The binder covers a mostly helical surface on a recombinase family protein from Eubacteriales. Aromatic and other nonpolar side chains make up much of this surface, with polar and charged groups around them.

The target's sequence is: MEGQKREWIYCAIDAPEDSGNTLKDQRQQLMDYAEQMGFEIAGSASDTGRQPFWERSGFCEFIESAKNGRTDILLLASLHCIGHTAMQLAQFQAMAGSLGIEVYSPMTGAMQFCQ

The starting design is a 65-residue minibinder: SRRIKRLADRVYDLLVQMARLNMKIEKAEKAGKKKKARRLQRKYMRKNRKNLRVRKKLQRAKAAQ

In silico complex, binder last:
């Protein structure tokens, strides 16, 4: 019997601190979307700052879950949570594809990465 | 399984190494150091080939479960 899809909720902003409650708003939006889609929540994490995504502690928590086969979906508000350059997004796409992770946002549903 | 975890760790480590190389390549290109940039690009391609081999092993290991 095929199991329910398991997802990580990931929130991020470029600022060093979340003075405008942007992370809280992202989390609530993503929690609502996950409920609507019927995803099982495997975990959640948040990051602040402009470090490359592979250096962020919250993103690394997600990656550990994915490496252990406990995550199917990464849910985020937009790809700007991951990076702002084509190179960063290409690296993220390669990582998600290699680990078998689908990427979702409330605006687009399942994301189709350009080839 | 422990094999799948090891392979996933390997794939991810290689991808991070490749991402770091891309940052160095961009820096070298902006500085006009064409020789350095070409050397780094070749290193990137070698790691990419290794990453693709390990990724295949990971996919096969997952399919065997």
């Amino acid at each position: 019997m095929e199991g329910q899809k398991r997802e990580w909720i990931y929130c991020a902003i470029d600022a060093p601190e979340d003075s405008g409650n942007t992370l809280k708003d992202q989390r609530q939006q993503l929690m609502d979307y996950a409920e609507q889609m019927g995803f099982e929540i495997a975990g959640s994490a948040s990051d602040t700052g402009r470090q490359p995504f592979w250096e962020r502690s919250g993103f690394c928590e997600f990656i550990e879950s994915a490496k252990n086969g406990r995550t199917d979906i990464l849910l985020l508000a937009s790809l700007h949570c991951i990076g702002h350059t084509a190179m960063q997004l290409a690296q993220f796409q390669a990582m998600a594809g290699s680990l078998g992770i689908e990427v979702y946002s409330p605006m687009t549903g399942a994301m189709q990465f350009c080839q | 399984s422990r094999r799948i975890k090891r392979l996933a760790d390997r794939v991810y480590d290689l991808l991070v190494q490749m991402a770091r190389l891309n940052m160095k390549i961009e820096k070298a290109e902006k500085a006009g150091k064409k020789k350095k940039a070409r050397r780094l690009q070749r290193k990137y391609m070698r790691k990419n080939r290794k990453n693709l081999r390990v990724r295949k092993k990971l996919q096969r290991a997952k399919a065997a479960q």

The binder's first helix runs from the target's E64, K67 and N68, across I63, M95 and A94, to W54, P52, Q91 and M87. Its second helix meets the target around S98 and L99. All structures and effects described here come from computational prediction, and none has been confirmed by experiment.

## Mutant 1: position 19

A19->G is predicted to weaken binding. The alanine's methyl group, on the first helix, rests against the target's W54 and Q91, which glycine only grazes. The binder's M23 also loses W54, although its K62 gains a hydrogen bond to the backbone of the target's S98. In this setting, the loss of packing around the tryptophan probably accounts for the cost.

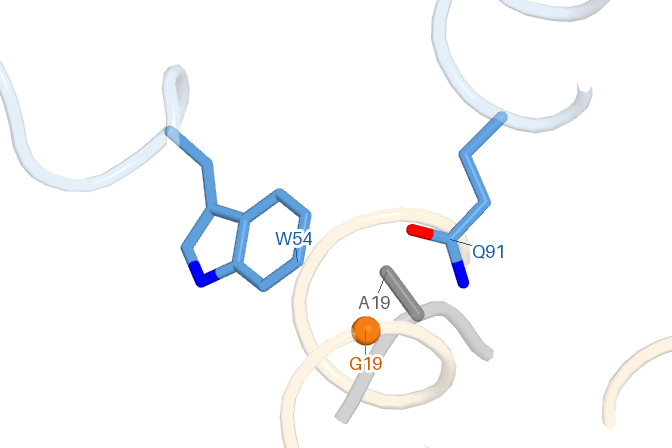
A19->G beside the target's W54 and Q91, with the old side chain in gray, the new one in orange and target residues in blue. Each close-up shows one of several predicted models, with close polar atoms joined by dashes; only those that persist from model to model count as bonds in the text.

## Mutant 2: positions 15, 19, 22 and 55

With L15->I, A19->G, N22->L and R55->K, the modelled interaction is weaker than in the starting design. I15 keeps the target's A94 and M95 and adds a backbone hydrogen bond to its Q91, while L22 reaches Q91 as well as M87. However, G19 again makes only faint contact, and K55 lacks the arginine's hydrogen bond to the backbone of the target's G97. These losses may outweigh the gains.

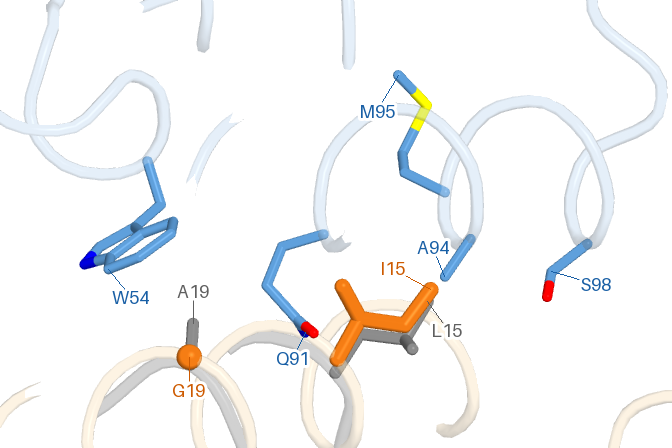
L15->I and A19->G with the target's W54, Q91, A94, M95 and S98.

## Mutant 3: position 5

K5->Y is predicted to strengthen binding. Near the start of the first helix, the lysine forms a salt bridge with the target's E64 and lies against its K67 and N68. Tyrosine keeps all these partners, with a hydrogen bond in place of the salt bridge. Its ring probably offers a broader, more rigid packing surface, and it removes a positive charge from beside the target's K67. This becomes the best design so far.

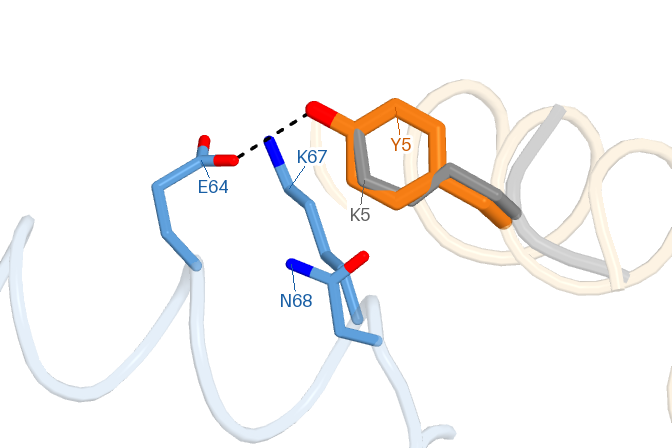
K5->Y among the target's E64, K67 and N68.

## Mutant 4: positions 9, 51, 55 and 62

Predicted affinity is higher with D9->N, N51->W, R55->L and K62->R. N9 trades a salt bridge with the target's K67 for a hydrogen bond, and no longer holds a negative charge near its E64.

On the second helix, W51 hydrogen bonds to the target's S98, where the asparagine had no consistent partner. L55 gives up the arginine's hydrogen bond to that serine but still leans on it. R62 keeps the bond to the backbone of the target's L99 and now lies against that residue too. A closer fit along this edge may help, though no single change can be credited. All four are carried forward with Y5.

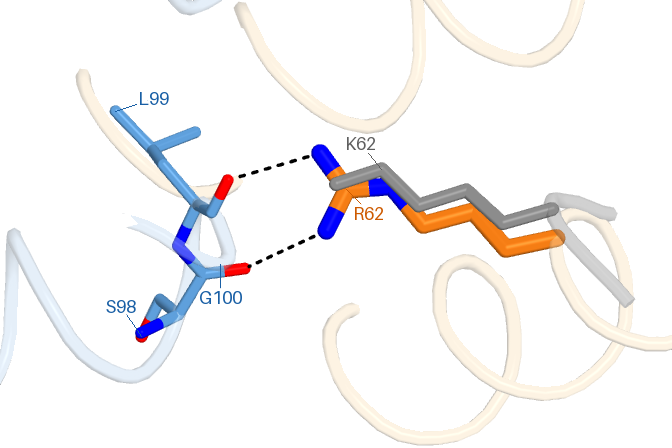
K62->R next to the target's S98, L99 and G100.

## Mutant 5: position 22

N22->V is computed to be unfavorable. Both side chains touch the target's M87, so the contacts do not explain the difference. Valine's branching close to the backbone can be awkward in a helix, but that is only a possible cause.

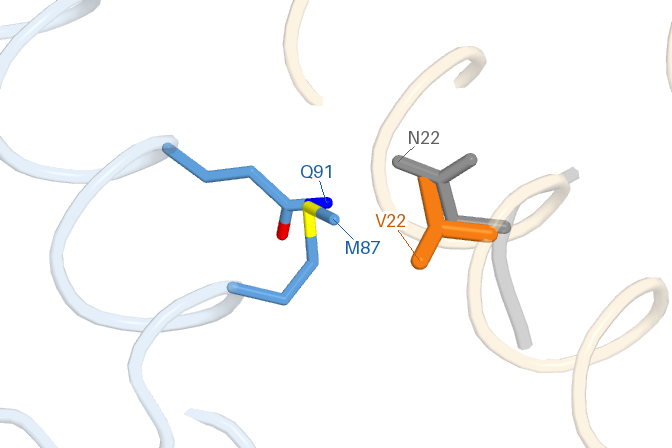
N22->V near the target's M87 and Q91.

## Mutant 6: positions 12, 16, 23 and 51

The combination of Y12->L, V16->W, M23->I and W51->L is predicted to bind far worse, and no reliable arrangement of the complex emerges. In the best design so far, Y12 spans the target's I63, K67 and M95, V16 and M23 lie against its W54, and W51 bonds to its S98. Shrinking the central aromatic while greatly enlarging its neighbor could spoil the fit, and leucine at 51 cannot make the indole's hydrogen bond.

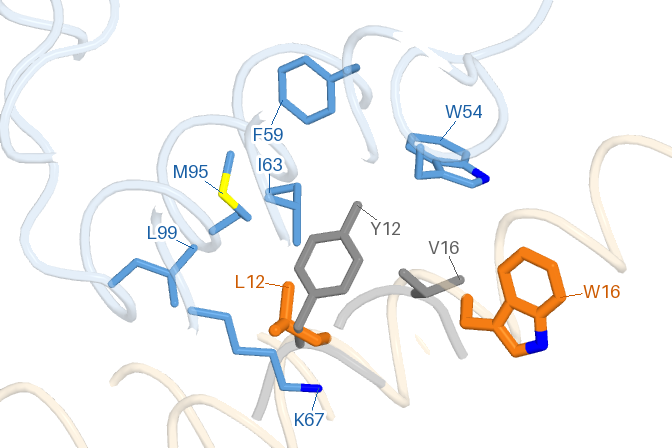
Y12->L and V16->W with the target's W54, F59, I63, K67, M95 and L99.

## Mutant 7: position 19

A19->H lowers predicted affinity. Histidine keeps the target's W54, reaches its Q88 and hydrogen bonds to its Q91. Elsewhere, the binder's V11 gains the target's M95, and its L15 and Y44 pick up Q91. But L15 leaves the target's A94, and W51 loses its bond to S98. The larger ring seems to shift the binder, so that the added contacts come at the expense of existing ones.

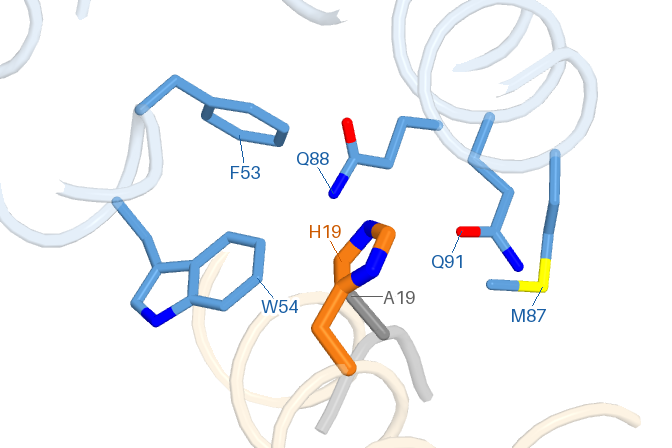
A19->H among the target's F53, W54, M87, Q88 and Q91.

## Mutant 8: position 15

L15->I leaves predicted binding about the same. Isoleucine sits on the target's A94 and M95 just as leucine does, and the binder's W51 gains contact with A94. This nonpolar patch appears to accept either shape. The best design so far keeps L15.

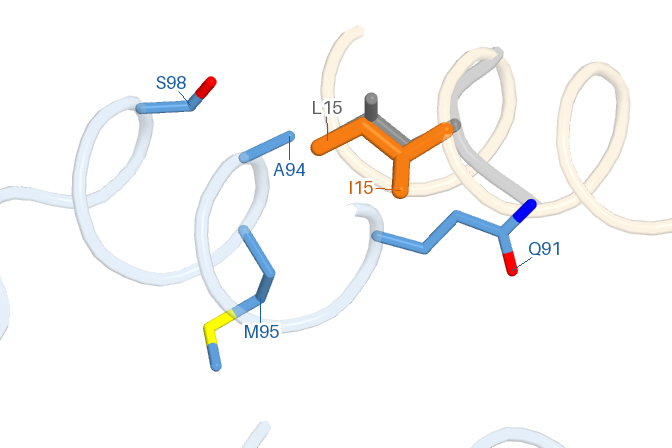
L15->I beside the target's Q91, A94, M95 and S98.

## Mutant 9: positions 5, 8, 19 and 62

Together, Y5->F, A8->L, A19->L and R62->Y make the modelled interaction much weaker. The binder's placement becomes too uncertain to read new contacts. Phenylalanine lacks the hydroxyl available to the target's E64, and tyrosine may not reproduce the arginine's bond to the L99 backbone. The leucines also add bulk where alanines sit close to the target's K67 and W54. Any of these could contribute.

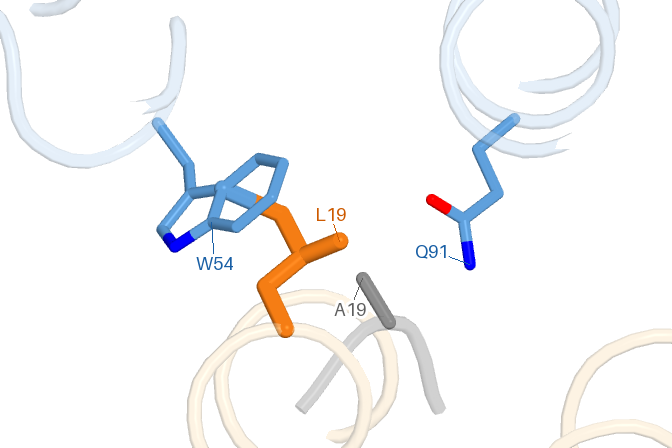
A19->L with the target's W54 and Q91.

## Mutant 10: position 12

Y12->W makes essentially no difference to predicted affinity. Tryptophan retains the tyrosine's contacts with the target's I63, K67 and M95, and extends to its W54 and F59. There seems to be room for a larger aromatic here, but the extra coverage brings no computed benefit, and Y12 stays.

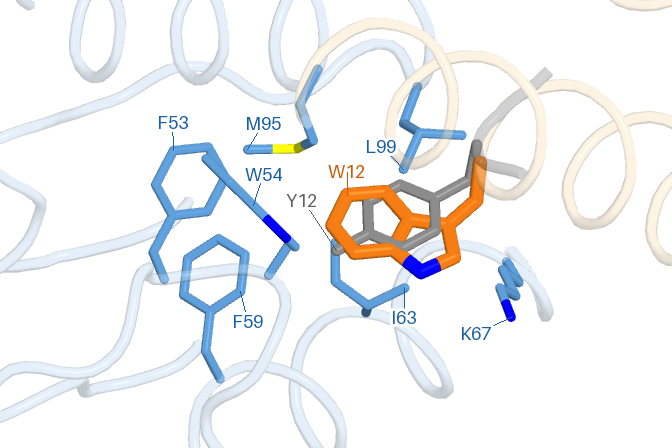
Y12->W against the target's F53, W54, F59, I63, K67, M95 and L99.

## Mutant 11: positions 9, 12, 16 and 62

N9->S, Y12->F, V16->I and R62->K are predicted to weaken binding greatly. S9 still bonds to the target's K67, and I16 still touches its W54. F12 keeps I63 and M95 and gains W54, but lets go of K67. On the second helix, K62 merely brushes the target's S98, L99 and G100, and W51 loses its hydrogen bond to S98. Although each substitution is chemically mild, together they appear to loosen both helices.

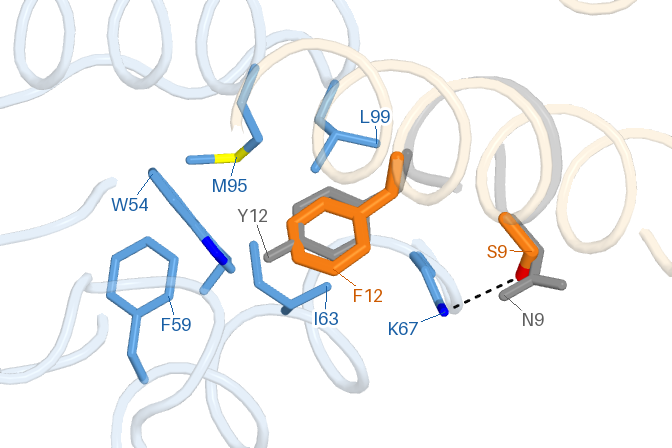
Y12->F and N9->S with the target's W54, F59, I63, K67, M95 and L99.

## Mutant 12: positions 11, 12, 16 and 51

Predicted affinity is far lower with V11->H, Y12->L, V16->Y and W51->T, and the complex has no dependable pose. V11 had only glancing contact with the target's S98. The other changes echo mutant 6: the ring over the target's I63 and M95 goes, a bulky aromatic replaces the valine facing its W54, and the indole that bonds to its S98 is removed. The repetition makes this combination suspect without showing which part matters most.

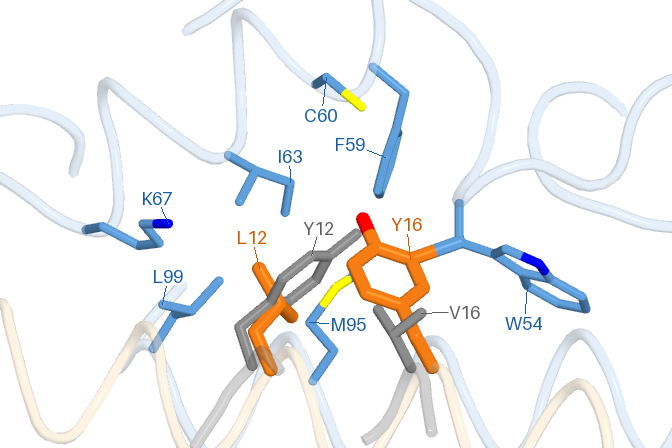
Y12->L and V16->Y with the target's W54, F59, C60, I63, K67, M95 and L99.

## Mutant 13: positions 5, 9, 19 and 58

Y5->E, N9->G, A19->Q and L58->F are computed to be strongly unfavorable. The binder adopts a different pose, in which E5 and G9 have no stable partners. Q19 just reaches the target's H84, and F58 lies on its M107, both outside the original site. Glutamate at 5 would face the target's negative E64, and glycine at 9 has no side chain to offer K67, which may be why the original pose is lost.

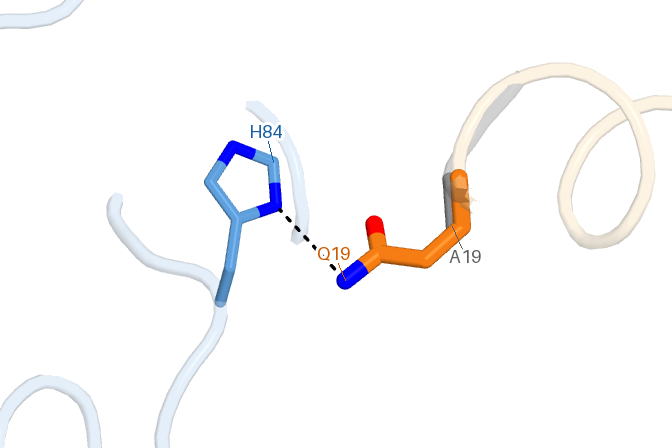
A19->Q near the target's H84, with the old binder laid onto the new pose.

## Mutant 14: positions 9, 15, 16 and 19

With N9->E, L15->M, V16->M and A19->Q, the design is predicted to bind much worse. It cannot be placed with confidence, so any explanation is tentative. The old residues line the first helix, touching the target's K67, A94, M95, W54 and Q91. The replacements are all long and flexible, and may fit poorly where compact side chains let the helix lie close.

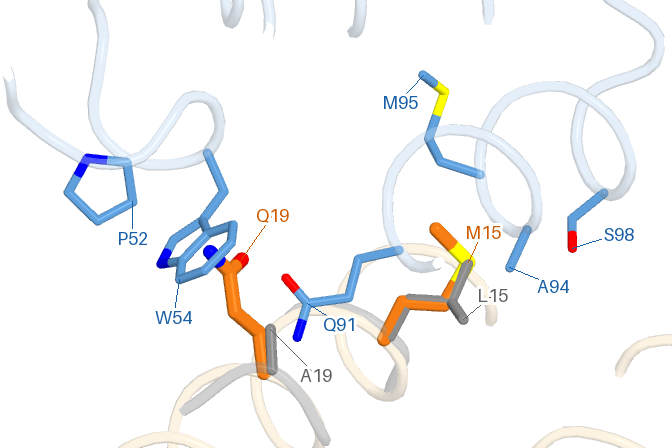
L15->M and A19->Q with the target's P52, W54, Q91, A94, M95 and S98, the mutant being laid onto the earlier design's pose.

## Mutant 15: position 5

Y5->K greatly weakens the modelled interaction. The restored lysine touches only the target's N68. It loses the tyrosine's hydrogen bond to E64 and its packing on K67, and does not recover the salt bridge seen in the starting design. Together with mutant 3, this isolates tyrosine as the better computed choice here in two different backgrounds.

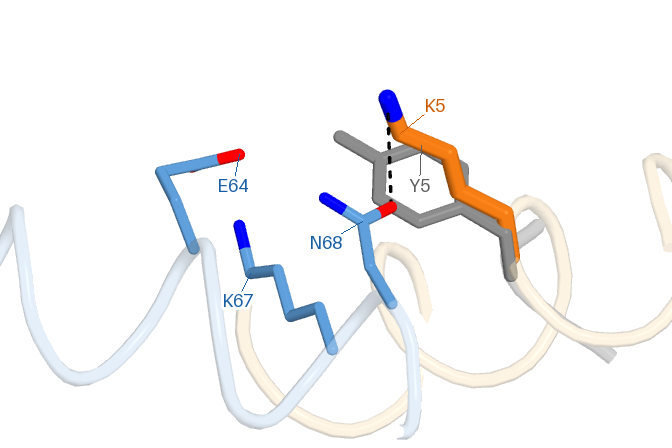
Y5->K beside the target's E64, K67 and N68.

## Mutant 16: positions 5, 8, 9 and 16

Y5->R, A8->D, N9->F and V16->A give a much lower predicted affinity, with no trustworthy binding geometry. The changes at 5, 8 and 9 alter residues that cradle the target's K67, removing the tyrosine ring and the asparagine's hydrogen-bonding group. Alanine at 16 also offers less surface to the target's W54. Disruption around K67 is a plausible cause, but cannot be separated from that loss.

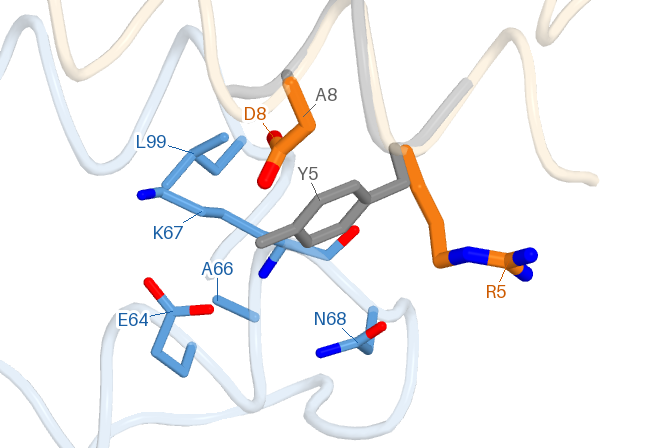
Y5->R and A8->D with the target's E64, A66, K67, N68 and L99, the mutant being laid onto the earlier design's pose.

## Mutant 17: positions 9, 15, 19 and 58

N9->D, L15->I, A19->G and L58->F are predicted to strengthen binding. D9 restores the salt bridge to the target's K67, despite sitting near its E64. I15 covers the target's Q91 along with A94 and M95. F58 settles against the target's L99, where leucine only skimmed S98. G19 makes little contact, but the binder's R20 now lies on the target's W54, and its W51 reaches A94.

On their own, in earlier backgrounds, A19->G was computed to be unfavorable and L15->I neutral. The gain may therefore come from D9, from F58, or from the way the changes fit together, with R20 perhaps making up for the missing methyl group. All four are kept.

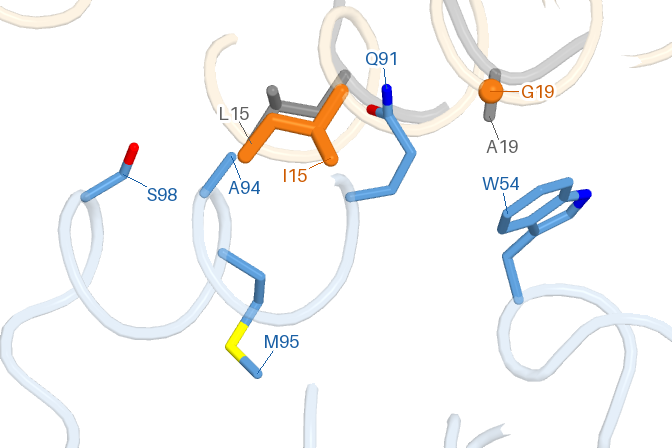
L15->I and A19->G with the target's W54, Q91, A94, M95 and S98.

## The resulting design

Mutant 17 is the best design overall. It has a confidently modelled interface and is predicted to bind far better than the starting design, from which it differs by K5->Y, L15->I, A19->G, N51->W, R55->L, L58->F and K62->R.

Its sequence is: SRRIYRLADRVYDLIVQMGRLNMKIEKAEKAGKKKKARRLQRKYMRKNRKWLRVLKKFQRARAAQ

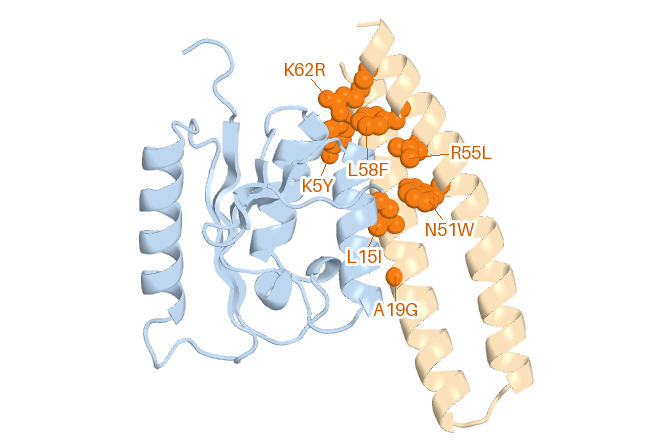
The whole final complex, with the target in pale blue, the binder in pale orange and the side chains that differ from the start as orange spheres.

## What this target wants

On the binder's first helix, the predictions most clearly favor tyrosine at 5, lying on the target's K67 and N68 and bonding to its E64. Alanine at 8 and aspartate or asparagine at 9 complete the hold on K67. Position 12 suits tyrosine or tryptophan over the target's I63 and M95, and position 15 takes leucine or isoleucine over its A94 and M95. Around the target's W54, the better models have V16, M23 and a very small residue at 19, with glycine favored only in combination. Asparagine is preferred to valine at 22.

On the second helix, the predictions favor W51, L55, F58 and R62 around the target's S98 and L99, combining packing with hydrogen bonds, although none was tested alone.

The predictions argue against lysine at 5 and histidine at 19. Less certainly, since the evidence comes from combined changes, they discourage other charged residues at 5, leucine at 12 paired with an aromatic at 16, and larger side chains at 19 generally. Extra contacts do not by themselves raise predicted affinity, and appear most useful when both helices keep their existing hold.